# Designing a minibinder against a bacterial Rrf2 family regulator

The target was a bacterial transcriptional regulator of the Rrf2 family.

Target sequence: MKLSTKGKYGLIAMTDLGKSYIRDNEEYIPLGSIANNRNISEAYLERLIAKLKRAGFVKTQRGALGGYCLAVSPNNITVSELLAILEGPLDVCGCGDNKSESCDTFDSCVSRVIGDEIAEKIREVIDHMTLDDLIKKQEVLEKRRNDGE

Starting binder sequence: SEAELERFRARVREIAAEVAAELGDGSLRLAEQQIDIAGNLRLRMKGSLAKRDPAEFERRAAAFIRVLLDN

Modelled complex:
Amino acid sequence: MKLSTKGKYGLIAMTDLGKSYIRDNEEYIPLGSIANNRNISEAYLERLIAKLKRAGFVKTQRGALGGYCLAVSPNNITVSELLAILEGPLDVCGCGDNKSESCDTFDSCVSRVIGDEIAEKIREVIDHMTLDDLIKKQEVLEKRRNDGE
Amino acid sequence: SEAELERFRARVREIAAEVAAELGDGSLRLAEQQIDIAGNLRLRMKGSLAKRDPAEFERRAAAFIRVLLDN
């Protein structure tokens, strides 16, 4: 599996919203803050967040104190749900759909078995991984970067 | 349990049918993986939500399913 730009930036945006949700007492933040800090087009990020808002994971508020906030606590949002919205159905190995006589049958069988098993393991992981887990992992990485300097 | 998971998946299919009708295309269907994600994750990861606040669980499921179908 390869995360698309949509999946990558969608997850990044959600972790930023989740950090603000936890640390800033559920304060709304402007999307421009996320876009600028992550060097992402604000228009692109807005399209990604609109999907997540329609799915019920993000809420908005108008006005000077408005912006974006999580609609659900990070520990109640799974990575599986986020990727289903952002990436669609999981497809680890596409070789079975358009594979033809040019493939070694033994290699195709082994690749299909491995691909299916990998997909199953990926599903098990992301089904039990929450946005809160991602936030914690990111904080550990940021600590290592700062401390390792 | 497996029986509880199948009951919830059936409910997800019912919600999907209702949402498809609201979208004006009663032929819209979730893929099996999408049904599993909506059913298994909501049940396994958030099973207490379904029991503690069933209306909130249903509303979130419907919104999630709507985005999946309206793609």
């Amino acid at each position: 599996m390869k995360l698309s730009t949509k999946g990558k930036y969608g997850l990044i945006a959600m972790t930023d919203l989740g950090k603000s949700y936890i640390r800033d007492n559920e304060e709304y933040i402007p999307l421009g803050s996320i876009a600028n800090n992550r060097n992402i087009s604000e228009a692109y990020l807005e399209r990604l967040i609109a999907k997540l808002k329609r799915a019920g994971f993000v809420k908005t508020q108008r006005g000077a104190l408005g912006g974006y906030c999580l609609a659900v606590s990070p520990n109640n949002i799974t990575v599986s749900e986020l990727l289903a919205i952002l990436e669609g159905p999981l497809d680890v190995c596409g070789c079975g759909d358009n594979k033809s006589e040019s493939c070694d049958t033994f290699d195709s069988c082994v690749s299909r078995v491995i691909g299916d098993e990998i997909a199953e393991k990926i599903r098990e992981v992301i089904d039990h991984m929450t946005l809160d887990d991602l936030i914690k992992k990111q904080e550990v990485l940021e600590k290592r970067r700062n401390d390792g300097e | 349990s497996e029986a509880e998971l199948e009951r919830f998946r059936a409910r997800v299919r019912e919600i999907a049918a209702e949402v498809a009708a609201e979208l004006g295309d009663g032929s819209l269907r979730l893929a099996e993986q999408q049904i599993d994600i909506a059913g298994n994750l909501r049940l396994r990861m958030k099973g207490s939500l379904a029991k503690r606040d069933p209306a909130e669980f249903e509303r979130r499921a419907a919104a999630f399913i709507r985005v999946l179908l309206d793609n």

Binding was never measured, and every structure and outcome described here came from computational prediction.

## The binder's second helix and target Glu81

The edit R42M greatly improved predicted binding relative to the starting design. Arg42, in the binder's second helix, had formed a salt bridge with target Glu81. Met42 made no steady contact, and binder Arg44 took up the bridge. Binder Leu41, initially against target Ser80 and Asp127, now lay against Phe57 and Glu81, which suggested that the gain came from a reseating of the helix. This variant became the reference, the best design so far and the basis for subsequent edits.

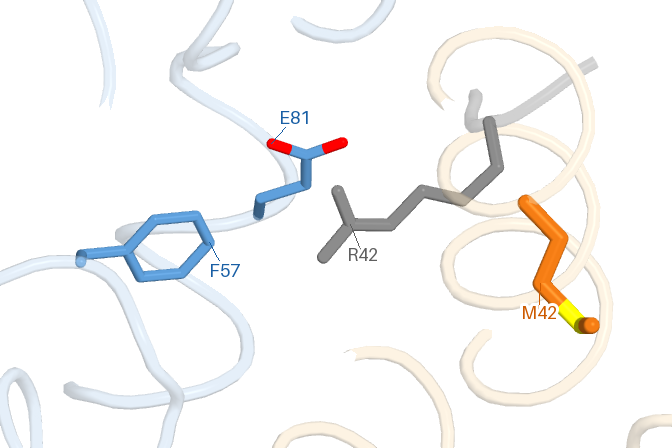
R42M near target Phe57 and Glu81, with the old side chain gray, the new one orange and target residues blue. The close-ups each come from a single predicted structure, whose polar contacts are dashed; the text goes by what most predictions agree on, which may be fewer bonds.

## The third helix

With F64L, the modelled complex seemed far more loosely bound than the reference. Phe64, in the binder's third helix, had packed against target Phe57, Glu81 and Ile85, whereas leucine reached only Ala55. New contacts from binder Ala31 and Asn71 did not compensate. The broad aromatic ring probably covered this largely nonpolar patch in a way that leucine could not.

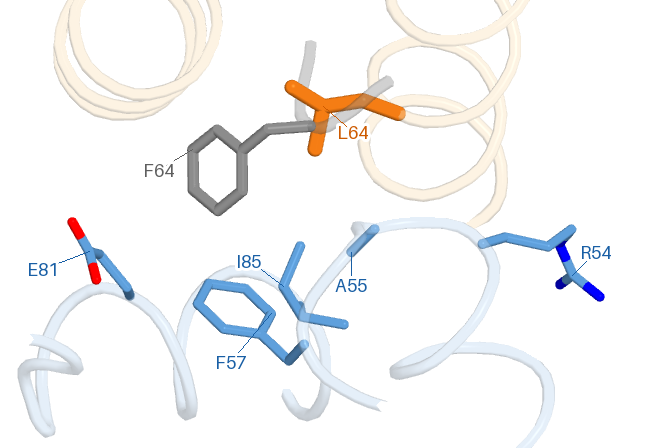
F64L with target Arg54, Ala55, Phe57, Glu81 and Ile85.

Under the R66E variant, interaction with the target was predicted to be essentially unaffected. Binder Arg66 had no stable partner, and glutamate only grazed target Arg54. The position was apparently too peripheral for a charge reversal to matter, and the edit was not retained.

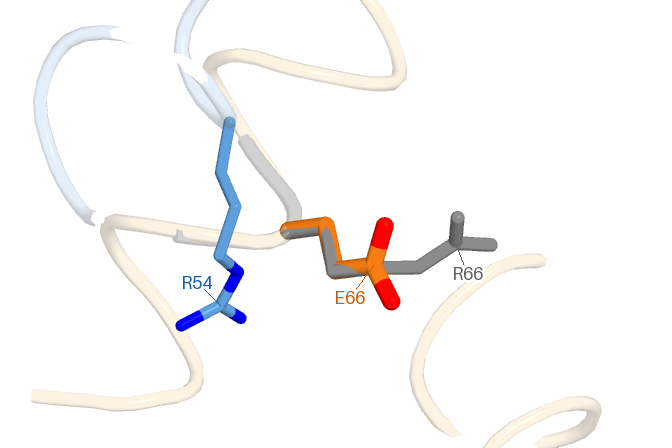
R66E beside target Arg54.

## Along the second helix

Q33M was predicted to come out far behind the reference. Binder Gln33 had rested against target Pro89, Leu90 and Arg123 and formed a hydrogen bond to the Leu90 backbone. With methionine, the binder could not be placed reliably. Methionine lacks glutamine's polar amide, so loss of that hydrogen bond was a plausible cause.

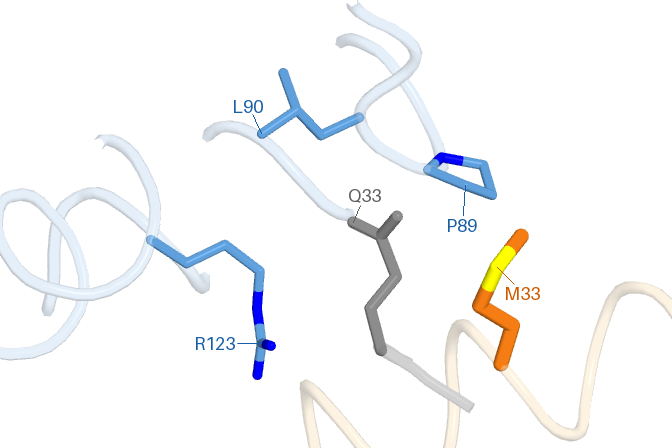
Q33M laid onto the earlier design's pose, with target Pro89, Leu90 and Arg123.

When L41I was tried, modelled binding dropped sharply. Binder Leu41 had packed against target Phe57 and Glu81, but the variant yielded no dependable binding geometry. The two side chains are equal in size, which pointed to shape: isoleucine branches next to the backbone, suits a helix less well and carries less of its bulk outward.

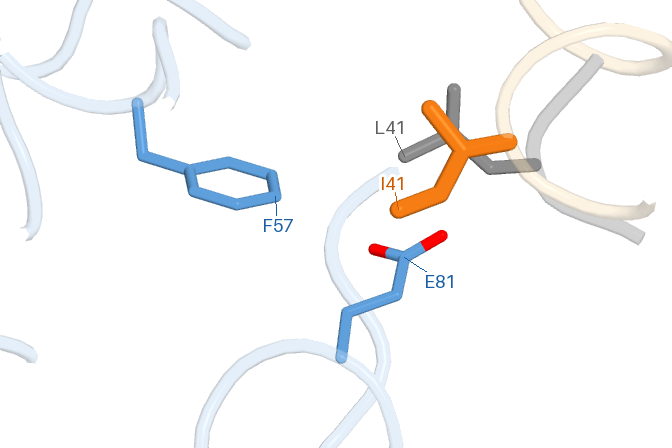
L41I with target Phe57 and Glu81.

The paired edits R44L and R60N greatly weakened predicted binding. Binder Arg44 had supplied the bridge to target Glu81 and a hydrogen bond to the Asn76 backbone, while Arg60, in the third helix, only brushed target Gly56 and Val72. The variant's placement was uncertain. Leucine could make neither polar interaction, making position 44 the likelier cause, although the edits were not separated.

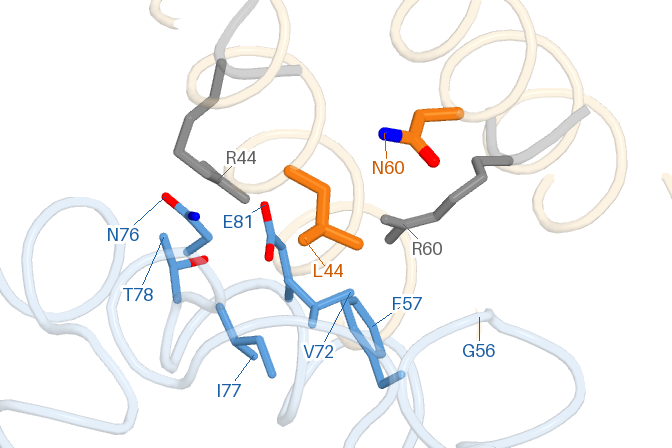
R44L and R60N laid onto the earlier design's pose, with target residues including Gly56, Val72, Asn76 and Glu81.

With Q33D, the computed complex seemed about as tightly bound as the reference, which stayed in place. Aspartate gave up glutamine's packing against target Leu90 and Arg123 but kept the Pro89 contact and the hydrogen bond to the Leu90 backbone. Binder Ala31 also came to rest on Pro89. Together with Q33M, this suggested that hydrogen bonding mattered more here than side-chain length.

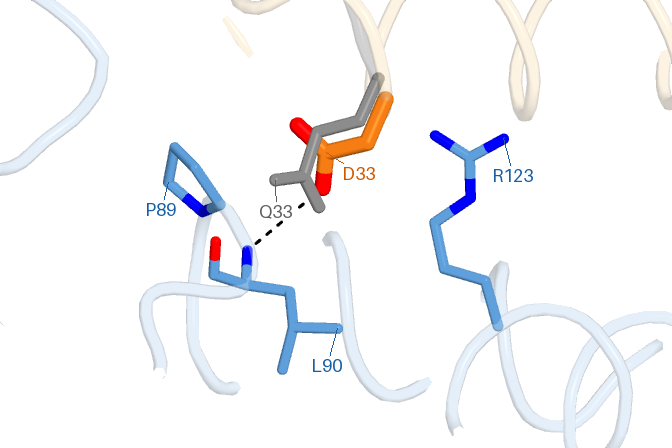
Q33D with target Pro89, Leu90 and Arg123.

Under the L41G variant, interaction was predicted to be strongly disfavoured, and no convincing pose emerged. Glycine removed the side chain that had met target Phe57 and Glu81. It also tends to destabilize helices, so both packing and local structure may have suffered.

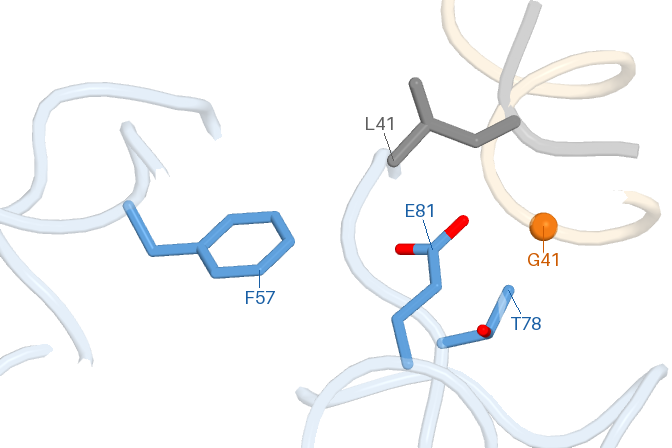
L41G laid onto the earlier design's pose, with target Phe57, Thr78 and Glu81.

R44Y was expected to fall well behind the reference, again without a reliable placement. Tyrosine can form hydrogen bonds, but it lacks the charge and flexibility with which binder Arg44 had engaged target Glu81 and the Asn76 backbone. This single edit supported the inference that losing Arg44 had also harmed the earlier double variant.

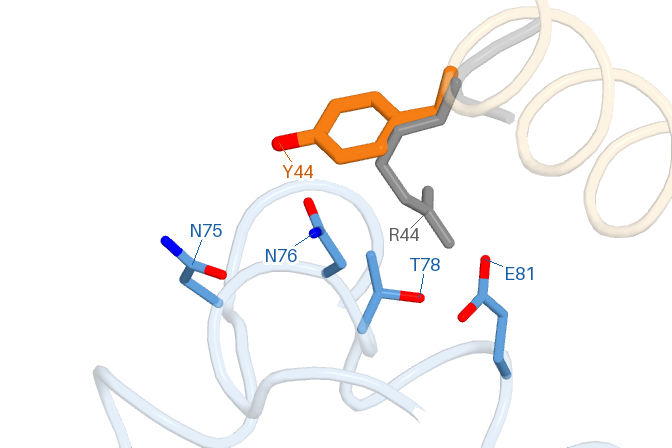
R44Y laid onto the earlier design's pose, with target Asn75, Asn76, Thr78 and Glu81.

When L41Y was tried, modelled binding rose, and the variant became the reference. Tyrosine kept leucine's partners, target Phe57 and Glu81, and its ring probably offered them a broader surface. Binder Ala31 gained target Pro89, and binder Asn71 gained Gly88 and a hydrogen bond to the Ile85 backbone, while binder Leu68 lost Ile85. The same gains had accompanied F64L, so they were unlikely to explain the improvement alone.

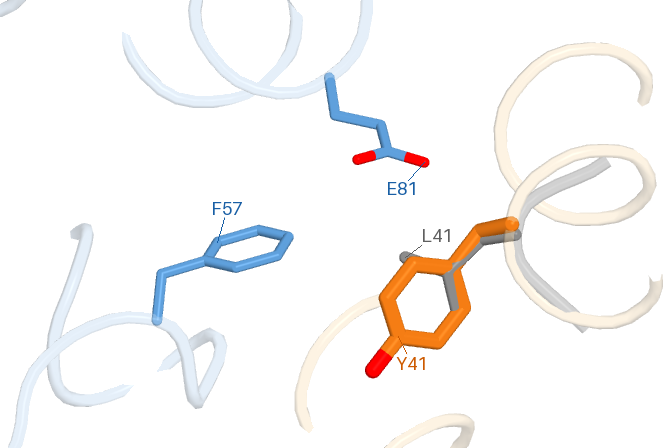
L41Y with target Phe57 and Glu81.

Together, N40K and M45R improved predicted binding, and both were carried forward. Binder Asn40 had scarcely reached target Asp127, and Met45 had only skimmed target Asn76. Lys40 now formed a salt bridge with Asp127, while Arg45 bridged to Glu81 and hydrogen-bonded to the Asn76 backbone. Binder Arg44 gave up its own bond to that backbone and packed against target Thr78.

Both long, positive side chains suited their acidic partners, but neither edit could be credited alone. The gain came despite binder Asp36 approaching the like-charged Asp127, and despite the loss of the recent Pro89 and Gly88 contacts.

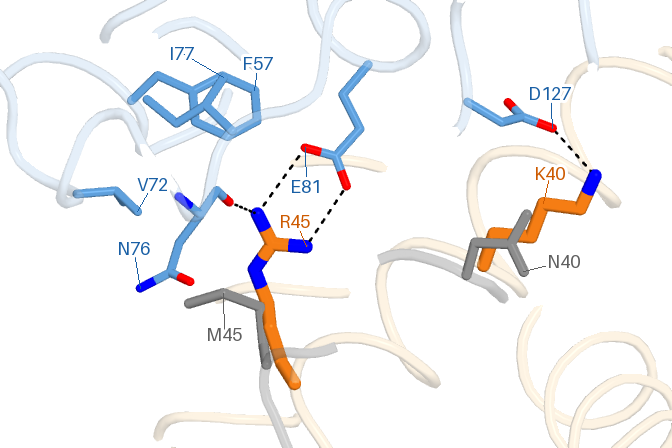
N40K and M45R with target residues including Asn76, Glu81 and Asp127.

## The third helix near target Arg54 and Phe57

With A63E, the modelled complex seemed more loosely bound than the reference. Binder Ala63 had lightly touched target Arg54 and Ala55. Glutamate stayed in marginal contact with Arg54 and formed no salt bridge. These slight contacts did not explain the loss, though a larger, charged group may have been awkward to accommodate.

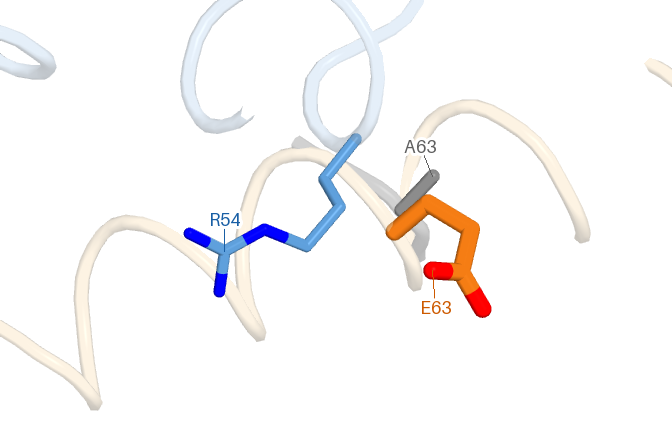
A63E beside target Arg54.

Under the R60K and F64M variant, interaction was predicted to be disfavoured. Lys60 lost binder Arg60's faint contact with target Val72. Met64 held on to target Glu81 but not Phe57 or Ile85, and binder Val67 also lost Ile85, although binder Asn71 regained Gly88. The result agreed with F64L in suggesting a need for the ring, but a contribution from R60K could not be excluded.

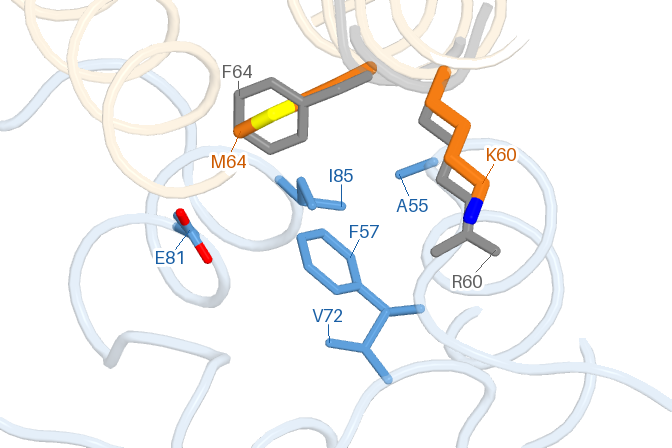
R60K and F64M with target Ala55, Phe57, Val72, Glu81 and Ile85.

## The second helix and the loop before it

Y41I was predicted to rank far below the reference. Isoleucine still packed against target Glu81 but no longer reached Phe57, and binder Arg44 lost Thr78. Binder Arg45, Val67 and Leu68 gained contacts with target Val72, Lys51 and Ile85, respectively, without making up the deficit. Isoleucine had now fared poorly in two backgrounds, consistent with a need to reach Phe57.

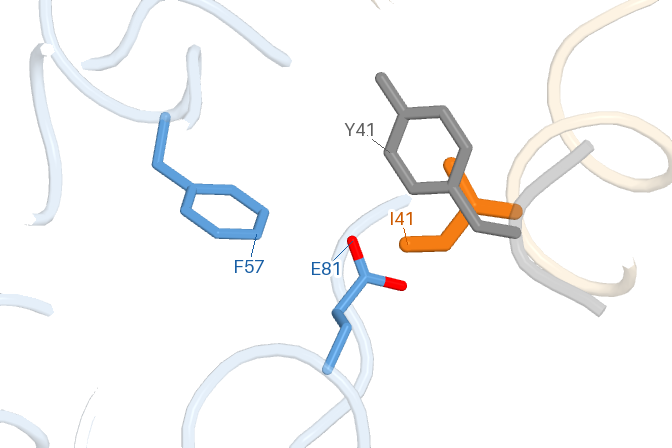
Y41I with target Phe57 and Glu81.

When I37P was tried, modelled binding fell steeply. Proline still packed against target Ala84, as isoleucine had, while binder Gln33 lost target Leu90 and binder Leu68 regained Ile85. These small changes hardly accounted for the fall. Proline cannot donate a backbone hydrogen bond and probably distorted the second helix.

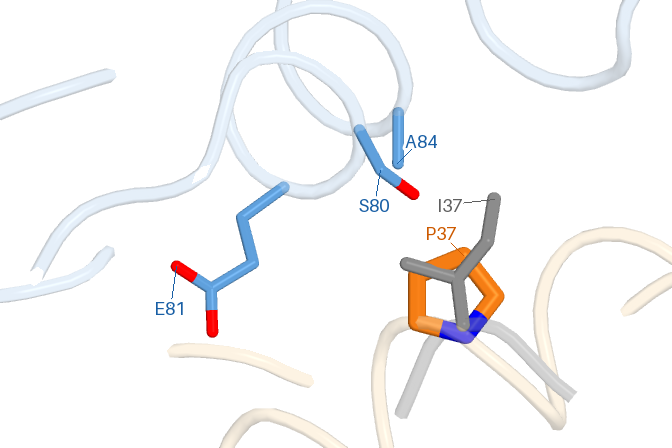
I37P with target Ser80, Glu81 and Ala84.

The variant carrying A31L and K40D was predicted to associate far less readily than the reference, and its position on the target was unresolved. Binder Ala31, in a loop, had only grazed target Pro89, whereas Lys40 had bridged to Asp127. Aspartate would replace that attraction with repulsion, close to the already negative binder Asp36. This seemed the likelier cause, but crowding by Leu31 remained possible.

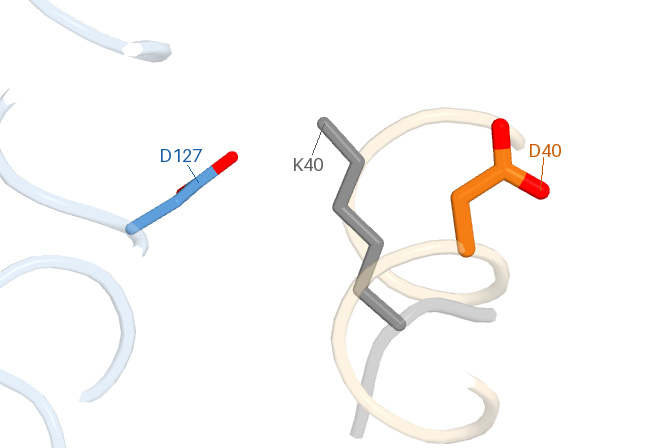
K40D beside target Asp127.

## What the predictions favoured

The best design combined R42M, L41Y, N40K and M45R. Its interface was modelled with confidence, and its predicted binding was far better than that of the starting design.

Final binder sequence: SEAELERFRARVREIAAEVAAELGDGSLRLAEQQIDIAGKYMLRRKGSLAKRDPAEFERRAAAFIRVLLDN

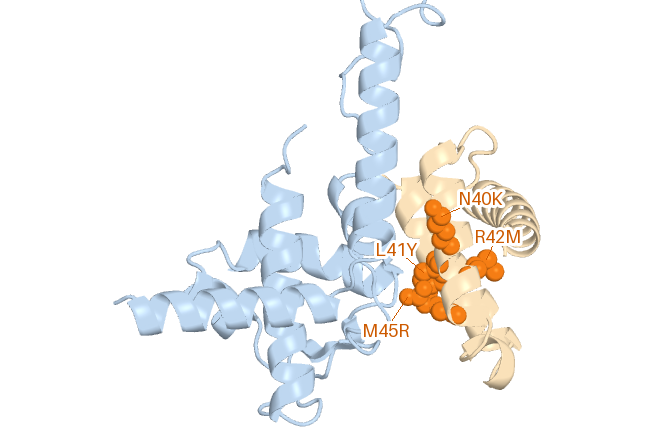
The whole final complex, with the target pale blue, the binder pale orange and side chains that differ from the start as orange spheres.

The predictions favoured aromatic rings at binder positions 41 and 64, where tyrosine and phenylalanine both packed against target Phe57 and Glu81. Nonpolar binder residues Ile37, Val67 and Leu68 extended this core over target Ala55, Ala84 and Ile85, although the last two binder positions were never varied.

Around the core, the models favoured polar partners for the target's acids and loop backbone. Binder Lys40 paired with Asp127, Arg45 with Glu81 and the Asn76 backbone, and Arg44 finally with the Asn75 backbone and Thr78. Position 33 appeared to need a hydrogen bond to the target's Leu90 backbone, which glutamine or aspartate could supply. Positive charge was not useful everywhere, since methionine was much preferred to arginine at position 42.

The predictions argued against isoleucine or glycine at binder position 41, proline at 37, methionine at 33, glutamate at 63, and replacing Arg44 with an uncharged residue or Phe64 with a nonaromatic one. Less certainly, they also argued against an acid at position 40, facing target Asp127.